The target was Protein TolB from Cyanophyceae.

Target sequence: MVYSPDGRYLASGSGDKTIKIWEVATGKQLRTLTGHSNWVRSVVYSPDGRYLASGSGDKTIKIWEVATGKQLRTLTGHSNWVRSVAYSPDGRYLASGSGDKTIKIWEVATGKQLHTLTGHSNWVTSVAYSPDGRYLASGSDDNTSKIWRVGR

Starting minibinder sequence: MRRISSVHLEIRRLGPNRIRIAFRPVDDPDGPPLLSMTITRSSPPTLDELFAIYEAGLAELRRRQ

The two are predicted to dock like this:
């Protein structure tokens, strides 16, 4: 479950394969986002709050427009569950960690896979950008954390 | 994002107070690390500390080139 950047909304991914968006002030469910064919394991808002990215056991990442609920892109390339997604601070990039032991970096505007970061020997369960966007941190079931330089 | 560093930092716990820190080539993850140290700590490093350690290690590797 994750707050929108302005704190007005919550998004949650579920084993029922959907994402639900809630208004914080009222507790009202505003949208249900459908399209994933397996558990939704990670959701994250874009820094401007306009988009949501979701990672799923269906091995895909989907990008959604929050205001409309419209699915904008499906990012394919991982060969196992996508366990964690993160936006870069400028919103231009997504990082994804997967049971395929890799991290992938994607360009949001095009959906293009830019890089695959290898080195973990088990599931990559978490990814996070540094606040300045220069570094990515990853955690894995291989009992390590790793720091990668991803920006200048 | 035009460039990915060719080196990543690995942090592995060896025991309750012992952590190995290793700088590994991205393109040779099973090979020997470029820099490695074992340190004694009572608590895990924070993310800010890990970012600082990474920056310092990259600077050291650049000095050796």
């Amino acid at each position: 479950m994750v707050y929108s950047p302005d704190g007005r909304y919550l998004a949650s991914g579920s084993g029922d394969k959907t994402i639900k968006i809630w208004e914080v002030a009222t507790g009202k469910q505003l949208r249900t986002l459908t399209g994933h064919s397996n558990w939704v394991r990670s959701v994250v808002y874009s820094p401007d709050g306009r988009y949501l990215a979701s990672g799923s056991g269906d091995k895909t990442i989907k990008i959604w427009e929050v205001a409309t609920g419209k699915q904008l892109r499906t990012l394919t390339g991982h060969s196992n569950w996508v366990r964690s997604v993160a936006y870069s601070p400028d919103g231009r990039y997504l990082a994804s960690g997967s049971g395929d032991k890799t991290i992938k970096i994607w360009e949001v505007a095009t959906g293009k896979q830019l890089h695959t970061l290898t080195g973990h020997s088990n599931w990559v369960t978490s990814v996070a950008y540094s606040p300045d966007g220069r570094y990515l941190a990853s955690g894995s079931d291989d009992n390590t954390s790793k720091i990668w330089r991803v920006g200048r | 994002m035009r460039r990915i560093s060719s080196v990543h930092l690995e942090i592995r716990r060896l025991g309750p107070n012992r952590i190995r820190i290793a700088f590994r080539p991205v393109d040779d993850p099973d090979g020997p690390p470029l820099l490695s140290m074992t340190i004694t700590r009572s608590s895990p490093p924070t993310l800010d500390e890990l970012f600082a350690i990474y920056e310092a290690g990259l600077a050291e590797l650049r000095r050796r080139q």

All structures and binding effects described here were computed rather than measured, and only experiments could confirm them.

## Mutant 1: L9Y and E55Y

The starting design served as the first template. Its strand residue Leu9 lay against target Ile147 and shared a backbone hydrogen bond with it. Its helix residue Glu55 formed a salt bridge with target Arg134 and both touched and hydrogen-bonded to target Tyr135.

Together, L9Y and E55Y were predicted to make the design bind worse. The mutant could not be placed reliably on the target, so there were no new contacts to show which tyrosine was responsible. Neither was kept.

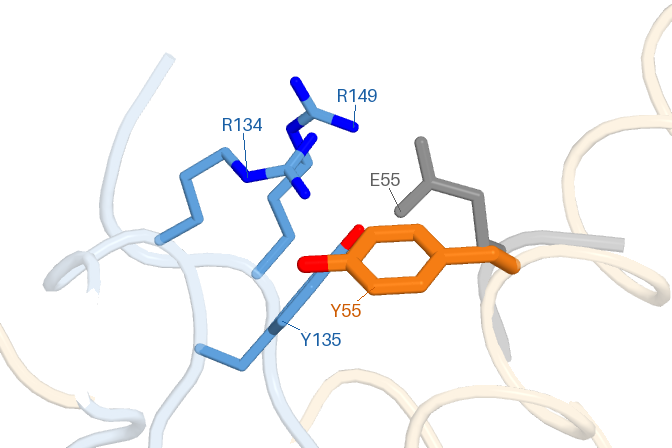
E55Y, with the mutant laid onto the template's pose, showing the old side chain in gray, the new one in orange, and target Arg134, Tyr135 and Arg149 in blue. Each close-up shows one of several predicted models, with close polar atoms joined by dashes; some don't hold up in repeat predictions, and the text doesn't count them.

## Mutant 2: I4R and L9F

Binder Ile4, in the N-terminal loop, nestled against target His115, Leu117 and Val150, while binder Leu9 met target Ile147.

Comparing I4R plus L9F with the template, the predicted advantage went to the template, which was retained. No dependable bound structure emerged. A charge in a largely nonpolar patch or a bulky ring at the strand pairing could each have been the cause.

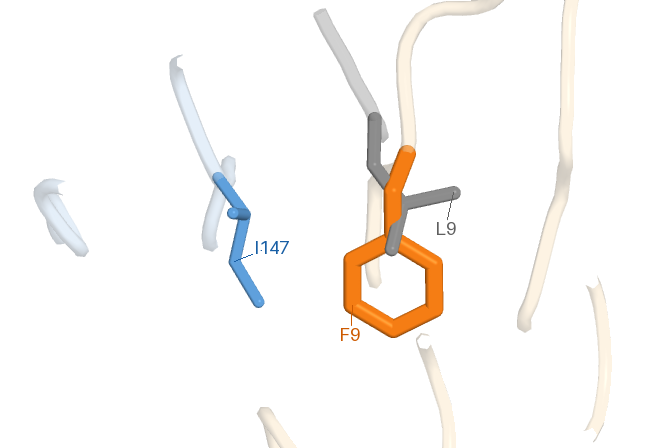
L9F beside target Ile147.

## Mutant 3: R3E and I11L

The binder's loop residue Arg3 sat near another positive charge, target Arg152. On the binder's strand, Ile11 rested on target Ser145 and made a backbone hydrogen bond with it.

Think of R3E with I11L as about neutral for predicted binding; the template did not change. Glu3 only grazed target Arg149, Val150 and Gly151, and Leu11 kept the backbone bond but lost the packing. Relief of repulsion may have offset poorer packing, or both effects may have been small.

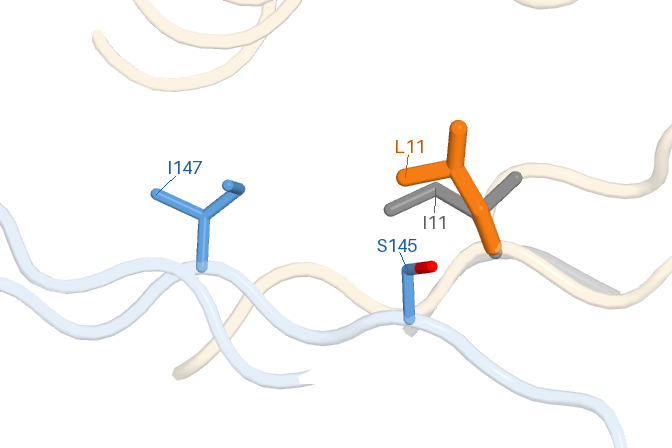
I11L with target Ser145 and Ile147.

## Mutant 4: F51Y

Phe51, on the binder's helix, covered target Ser130, Tyr135, Ala137 and Ile147. F51Y added a hydroxyl group to its ring.

The substitution was predicted to make the design bind far better, and this mutant became the template. Tyr51 stayed against target Ser130, Tyr135 and Ile147 but left Ala137. Elsewhere, binder Glu55 gained a salt bridge with target Arg149, and binder Arg24 came near the like-charged target Lys146. No hydrogen bond to the target was seen for the new hydroxyl, so the benefit may have come indirectly, from a small resettling of the helix that allowed the salt bridge.

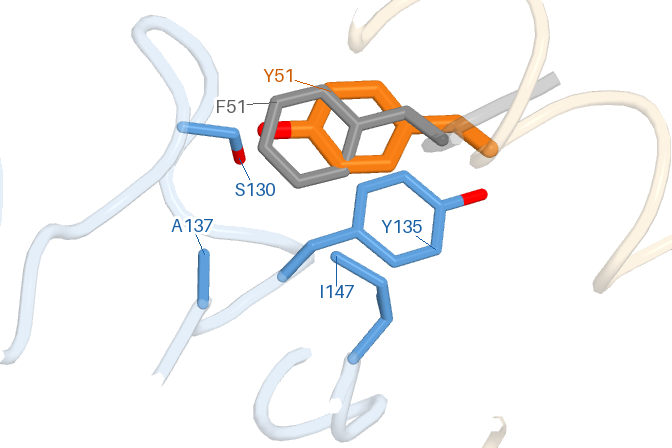
F51Y among target Ser130, Tyr135, Ala137 and Ile147.

## Mutant 5: I11L

I11L was now made alone, on the template carrying Tyr51. Binder Ile11 still touched target Ser145 and bonded to its backbone.

In modelled binding, the template held a large advantage over I11L and stayed in place. Leu11 again preserved the backbone bond without the packing, and binder Tyr54 lost contact with target Trp148. Isoleucine branches near the backbone and favors strands, so leucine may have fitted less well while offering nothing in return. The contacts did not settle why mutant 3 tolerated it; R3E or the different template could have masked the cost.

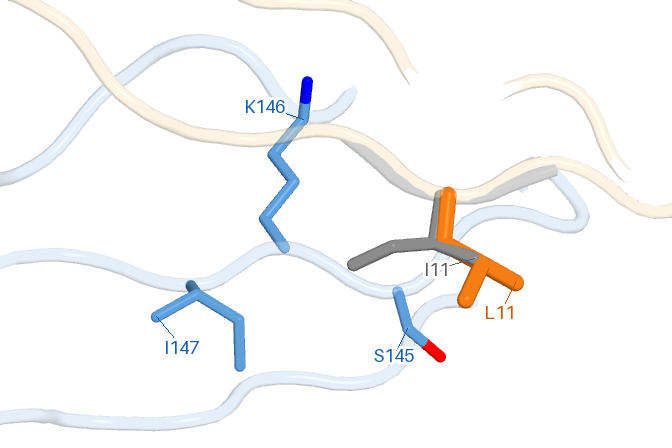
I11L with target Ser145, Lys146 and Ile147.

## Mutant 6: M1F

Met1, at the tip of the binder's N-terminal loop, had no consistent contact with the target.

M1F amounted to a predicted downgrade in binding and was dropped. Phe1 did settle against target His115, so the contacts did not explain the result. An added contact was no guarantee of a better design.

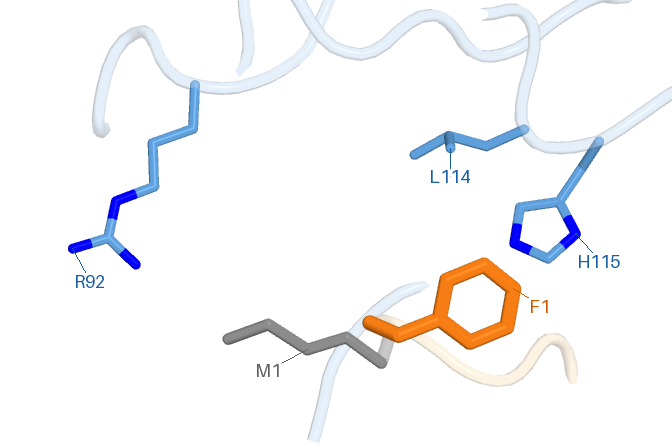
M1F near target Arg92, Leu114 and His115.

## Mutant 7: S5Q

Ser5, in the same binder loop, was joined to target Arg149 by a hydrogen bond between their backbones.

With S5Q, the design was expected to bind about as well as before, and the template kept its serine. Gln5 preserved the bond and also leaned on target Arg149. The useful interaction here probably belonged to the main chain, which either residue could supply.

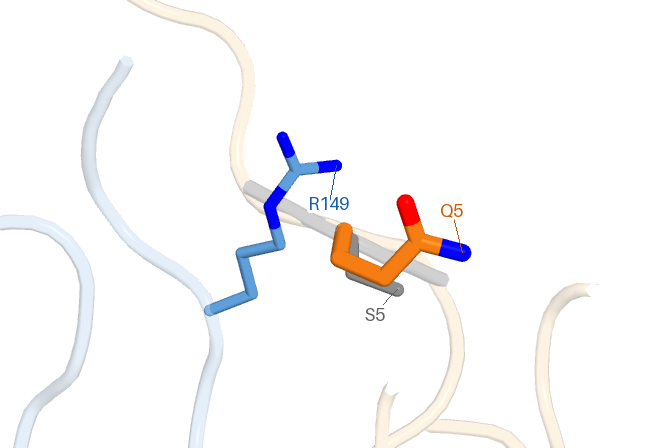
S5Q beside target Arg149.

## Mutant 8: Y51F and Y54F

These substitutions removed the hydroxyls from both tyrosines of the binder's helix. Tyr51 had touched target Ser130, Tyr135 and Ile147. Tyr54 had lain against target Tyr135, Ile147, Trp148 and Arg149, hydrogen-bonding to the backbone of Arg149.

Between Y51F plus Y54F and the template, predicted binding favored the template by a wide margin, so both tyrosines stayed. Phe54 kept the packing but lost the hydrogen bond. Phe51 regained target Ala137, while the salt bridge from binder Glu55 to target Arg149 disappeared. Undoing F51Y could have explained the decline by itself, which left the worth of the Tyr54 hydroxyl uncertain.

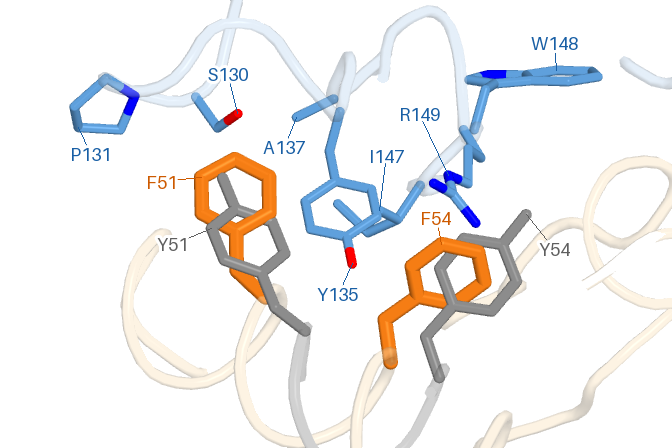
Y51F and Y54F with target Ser130, Tyr135, Ala137, Ile147, Trp148 and Arg149.

## Mutant 9: E10F and I53L

Glu10, on the binder's strand, touched target Thr144 and formed a salt bridge with target Lys146. Ile53, on the binder's helix, made no lasting contact with the target.

Think of E10F with I53L as a large downgrade to computed binding; neither was carried forward. The mutant had no trustworthy position on the target. Phenylalanine cannot pair with a lysine as glutamate does, making the salt bridge a plausible loss, although Leu53 might also have disturbed the binder's own fold.

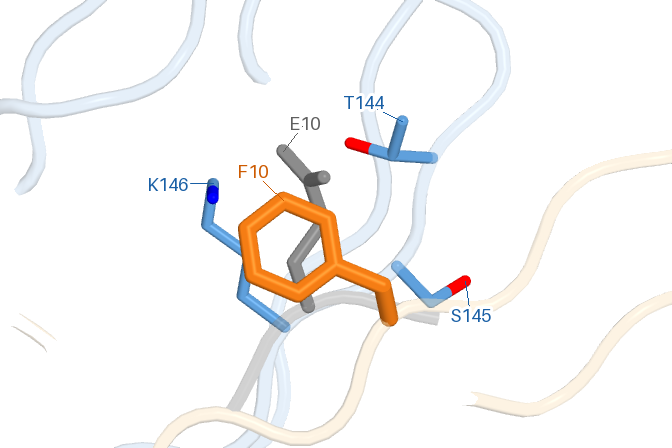
E10F with target Thr144, Ser145 and Lys146.

## Mutant 10: R2P and I11N

The binder's loop residue Arg2 touched target Tyr93 and Gly151, made a backbone hydrogen bond to target His115, and lay near the positive target Arg92. Binder Ile11 had its packing and backbone bond at target Ser145.

R2P and I11N were predicted to make the design bind better, and both entered the template. Pro2 kept the bond to His115 and fitted against target Tyr93 and Leu114, with the charge conflict gone. Asn11 retained its backbone bond and added another hydrogen bond to target Ser145. Unlike leucine, asparagine may have repaid the lost packing with a polar interaction, though the gain could not be assigned to either substitution alone.

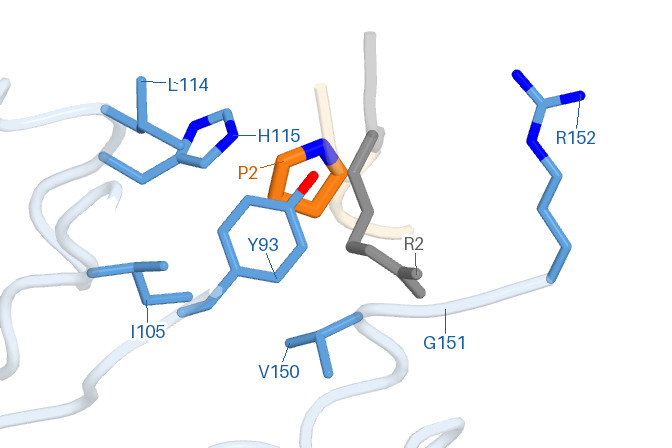
R2P with target residues including Tyr93, Leu114, His115 and Gly151.

## Mutant 11: R3F and H8F

Binder Arg3 still faced the like charge of target Arg152. His8, on the binder's strand, lay against target Lys146 and Trp148 and hydrogen-bonded to the lysine.

Set against the template, R3F plus H8F had the advantage in predicted binding and became the new template. Phe3 spread across target Arg149, Val150, Gly151 and Arg152. Phe8 gave up the hydrogen bond but stayed on target Lys146 and Trp148, and binder Arg24 was no longer close to that lysine. Trading repulsion for packing at position 3 may have helped, as may a more hydrophobic ring beside the tryptophan; the two were not tested apart.

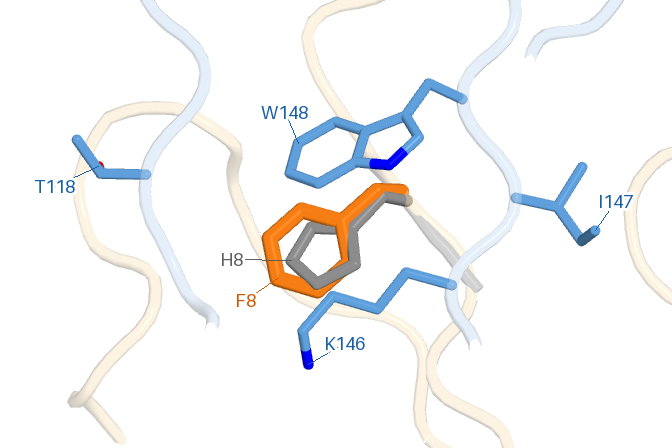
H8F with target Thr118, Lys146, Ile147 and Trp148.

## Mutant 12: L47N

Leu47, on the binder's helix, only brushed target Ala137 and Ile147.

L47N could be regarded as neutral for modelled binding, and it was not adopted. Asn47 made the same glancing contacts, suggesting that this position was too peripheral for its polarity to matter much. Binder Tyr54 lost contact with target Trp148 at no evident cost, so that loss alone was unlikely to explain mutant 5.

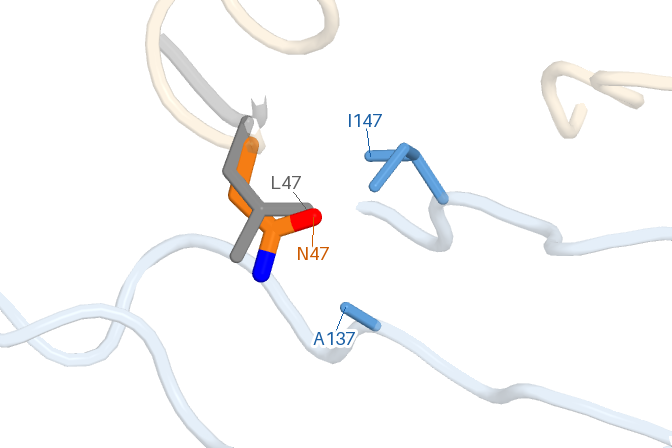
L47N near target Ala137 and Ile147.

## Mutant 13: G15S and L47N

L47N, at the fringe of target Ala137 and Ile147, was next combined with G15S. Gly15 lay on the binder's strand with no regular partner on the target.

The pair was predicted to leave binding much the same, and the template stood. Ser15 found no stable contact, and Asn47 again skimmed the surface. Binder Tyr54 lost both its contact with target Trp148 and its hydrogen bond to target Arg149, which suggested that neither was essential in this template.

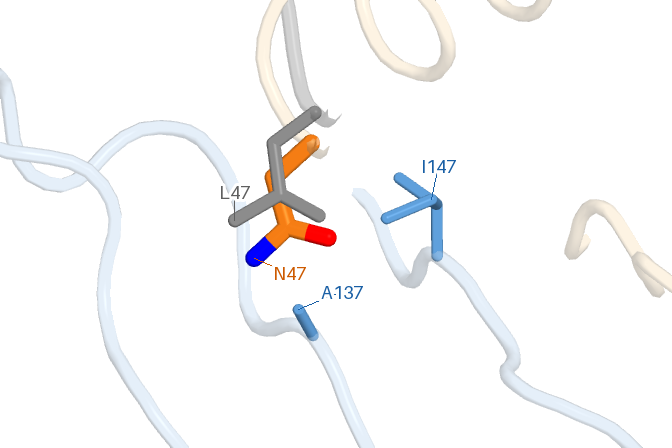
L47N in the double mutant, with target Ala137 and Ile147.

## Mutant 14: I4V and L9D

Binder Ile4 occupied the patch formed by target His115, Leu117 and Val150, and binder Leu9 met target Ile147 through both packing and backbone bonding.

For I4V plus L9D versus the template, the computed advantage lay heavily with the template, and the mutant was discarded. Its bound arrangement was too uncertain to read. Valine would fill less of its patch, and aspartate would put a charge against a hydrophobic side chain. Every mutant that replaced Leu9 had fared worse, but each carried a second substitution, so the case for leucine remained circumstantial.

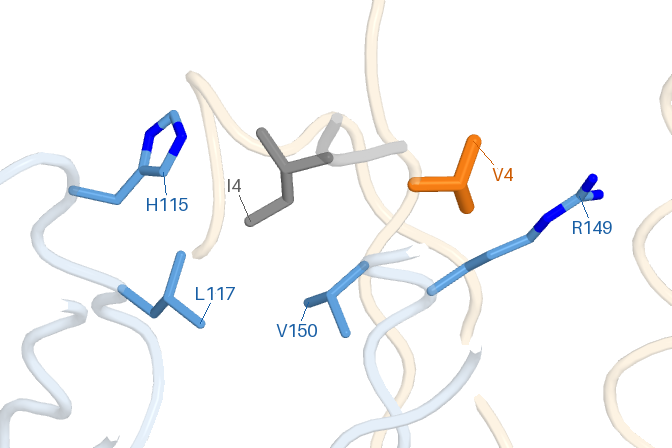
I4V, with the mutant laid onto the template's pose, near target His115, Leu117, Arg149 and Val150.

## Mutant 15: R12I and Y54P

Arg12, on the binder's strand, touched target Thr144 and hydrogen-bonded to the backbone of target Asp142. Binder Tyr54 reached from the helix to target Tyr135, Ile147, Trp148 and Arg149.

R12I and Y54P were predicted to make the design bind far worse, and neither was kept. No convincing complex was obtained. Proline removed a broad aromatic surface and, lacking a backbone NH, probably disrupted the helix. Isoleucine also had no side-chain donor to offer target Asp142.

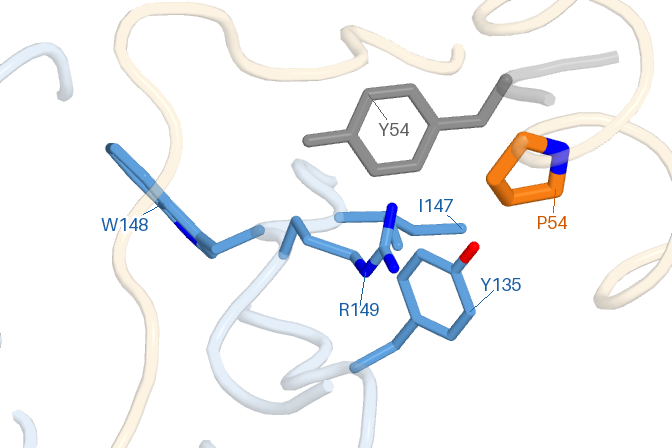
Y54P with target Tyr135, Ile147, Trp148 and Arg149.

## Mutant 16: Y51R and Y54H

The binder's Tyr51 and Tyr54 shared target Tyr135 and Ile147. The first also reached target Ser130, and the second target Trp148 and Arg149.

Think of Y51R with Y54H as a large predicted downgrade to binding, which left the template unchanged. Arg51 gained a salt bridge with target Asp132 but lost target Ile147. His54 lost both packing and hydrogen bonding with target Arg149, and binder Arg12 no longer bonded to target Asp142. The new charge pair apparently could not make up for replacing large aromatic rings on this partly hydrophobic surface.

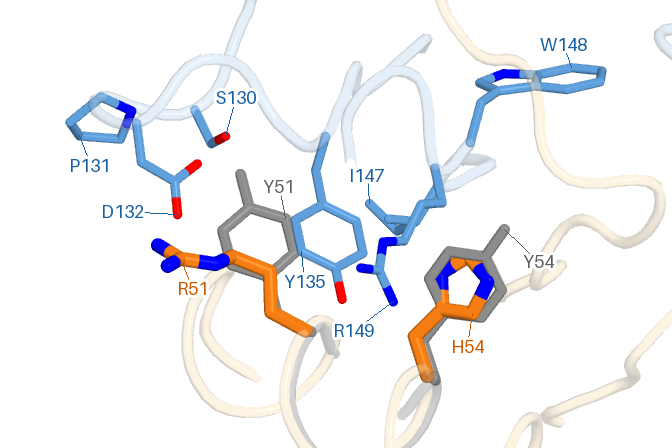
Y51R and Y54H with target Ser130, Asp132, Tyr135, Ile147, Trp148 and Arg149.

## The resulting design and the target's preferences

The best design was mutant 11, which carried R2P, R3F, H8F, I11N and F51Y. It was predicted to bind far better than the starting design, and its interface was modelled with confidence.

Final sequence: MPFISSVFLENRRLGPNRIRIAFRPVDDPDGPPLLSMTITRSSPPTLDELYAIYEAGLAELRRRQ

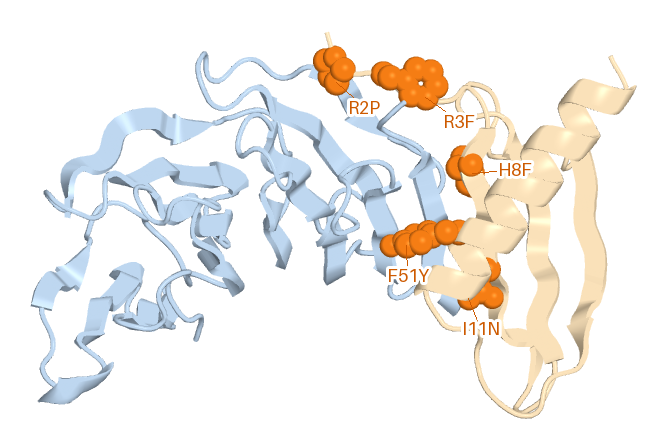
The whole final complex, with the target in pale blue, the binder in pale orange and the side chains that differ from the start as orange spheres.

The predictions favored a binder whose strand paired with the target's, through backbone bonds from binder positions 9 and 11 to target Ile147 and Ser145. Along that strand, the preferred design had aromatic Phe8 against target Trp148, aliphatic Leu9 on target Ile147, acidic Glu10 opposite target Lys146, and polar Asn11 and Arg12 bonding to target Ser145 and Asp142.

On the binder's helix, they favored tyrosines at positions 51 and 54 over target Tyr135 and Ile147, with Glu55 pairing with target Arg149. Tyr51 had the clearest support, being the only gain isolated by a single substitution. In the binder's N-terminal loop, they favored nonpolar Pro2 and Phe3 over arginines near target Arg92 and Arg152, along with hydrophobic Ile4 against target Leu117 and Val150. Binder positions 5, 15 and 47 tolerated the substitutions tried.

The predictions argued directly against phenylalanine at binder position 1 and, once Tyr51 was present, leucine at 11. On the less certain evidence of paired substitutions, they also argued against an aromatic or acidic residue at 9, removing the acid at 10, and replacing the helix tyrosines, even when a new salt bridge came in exchange.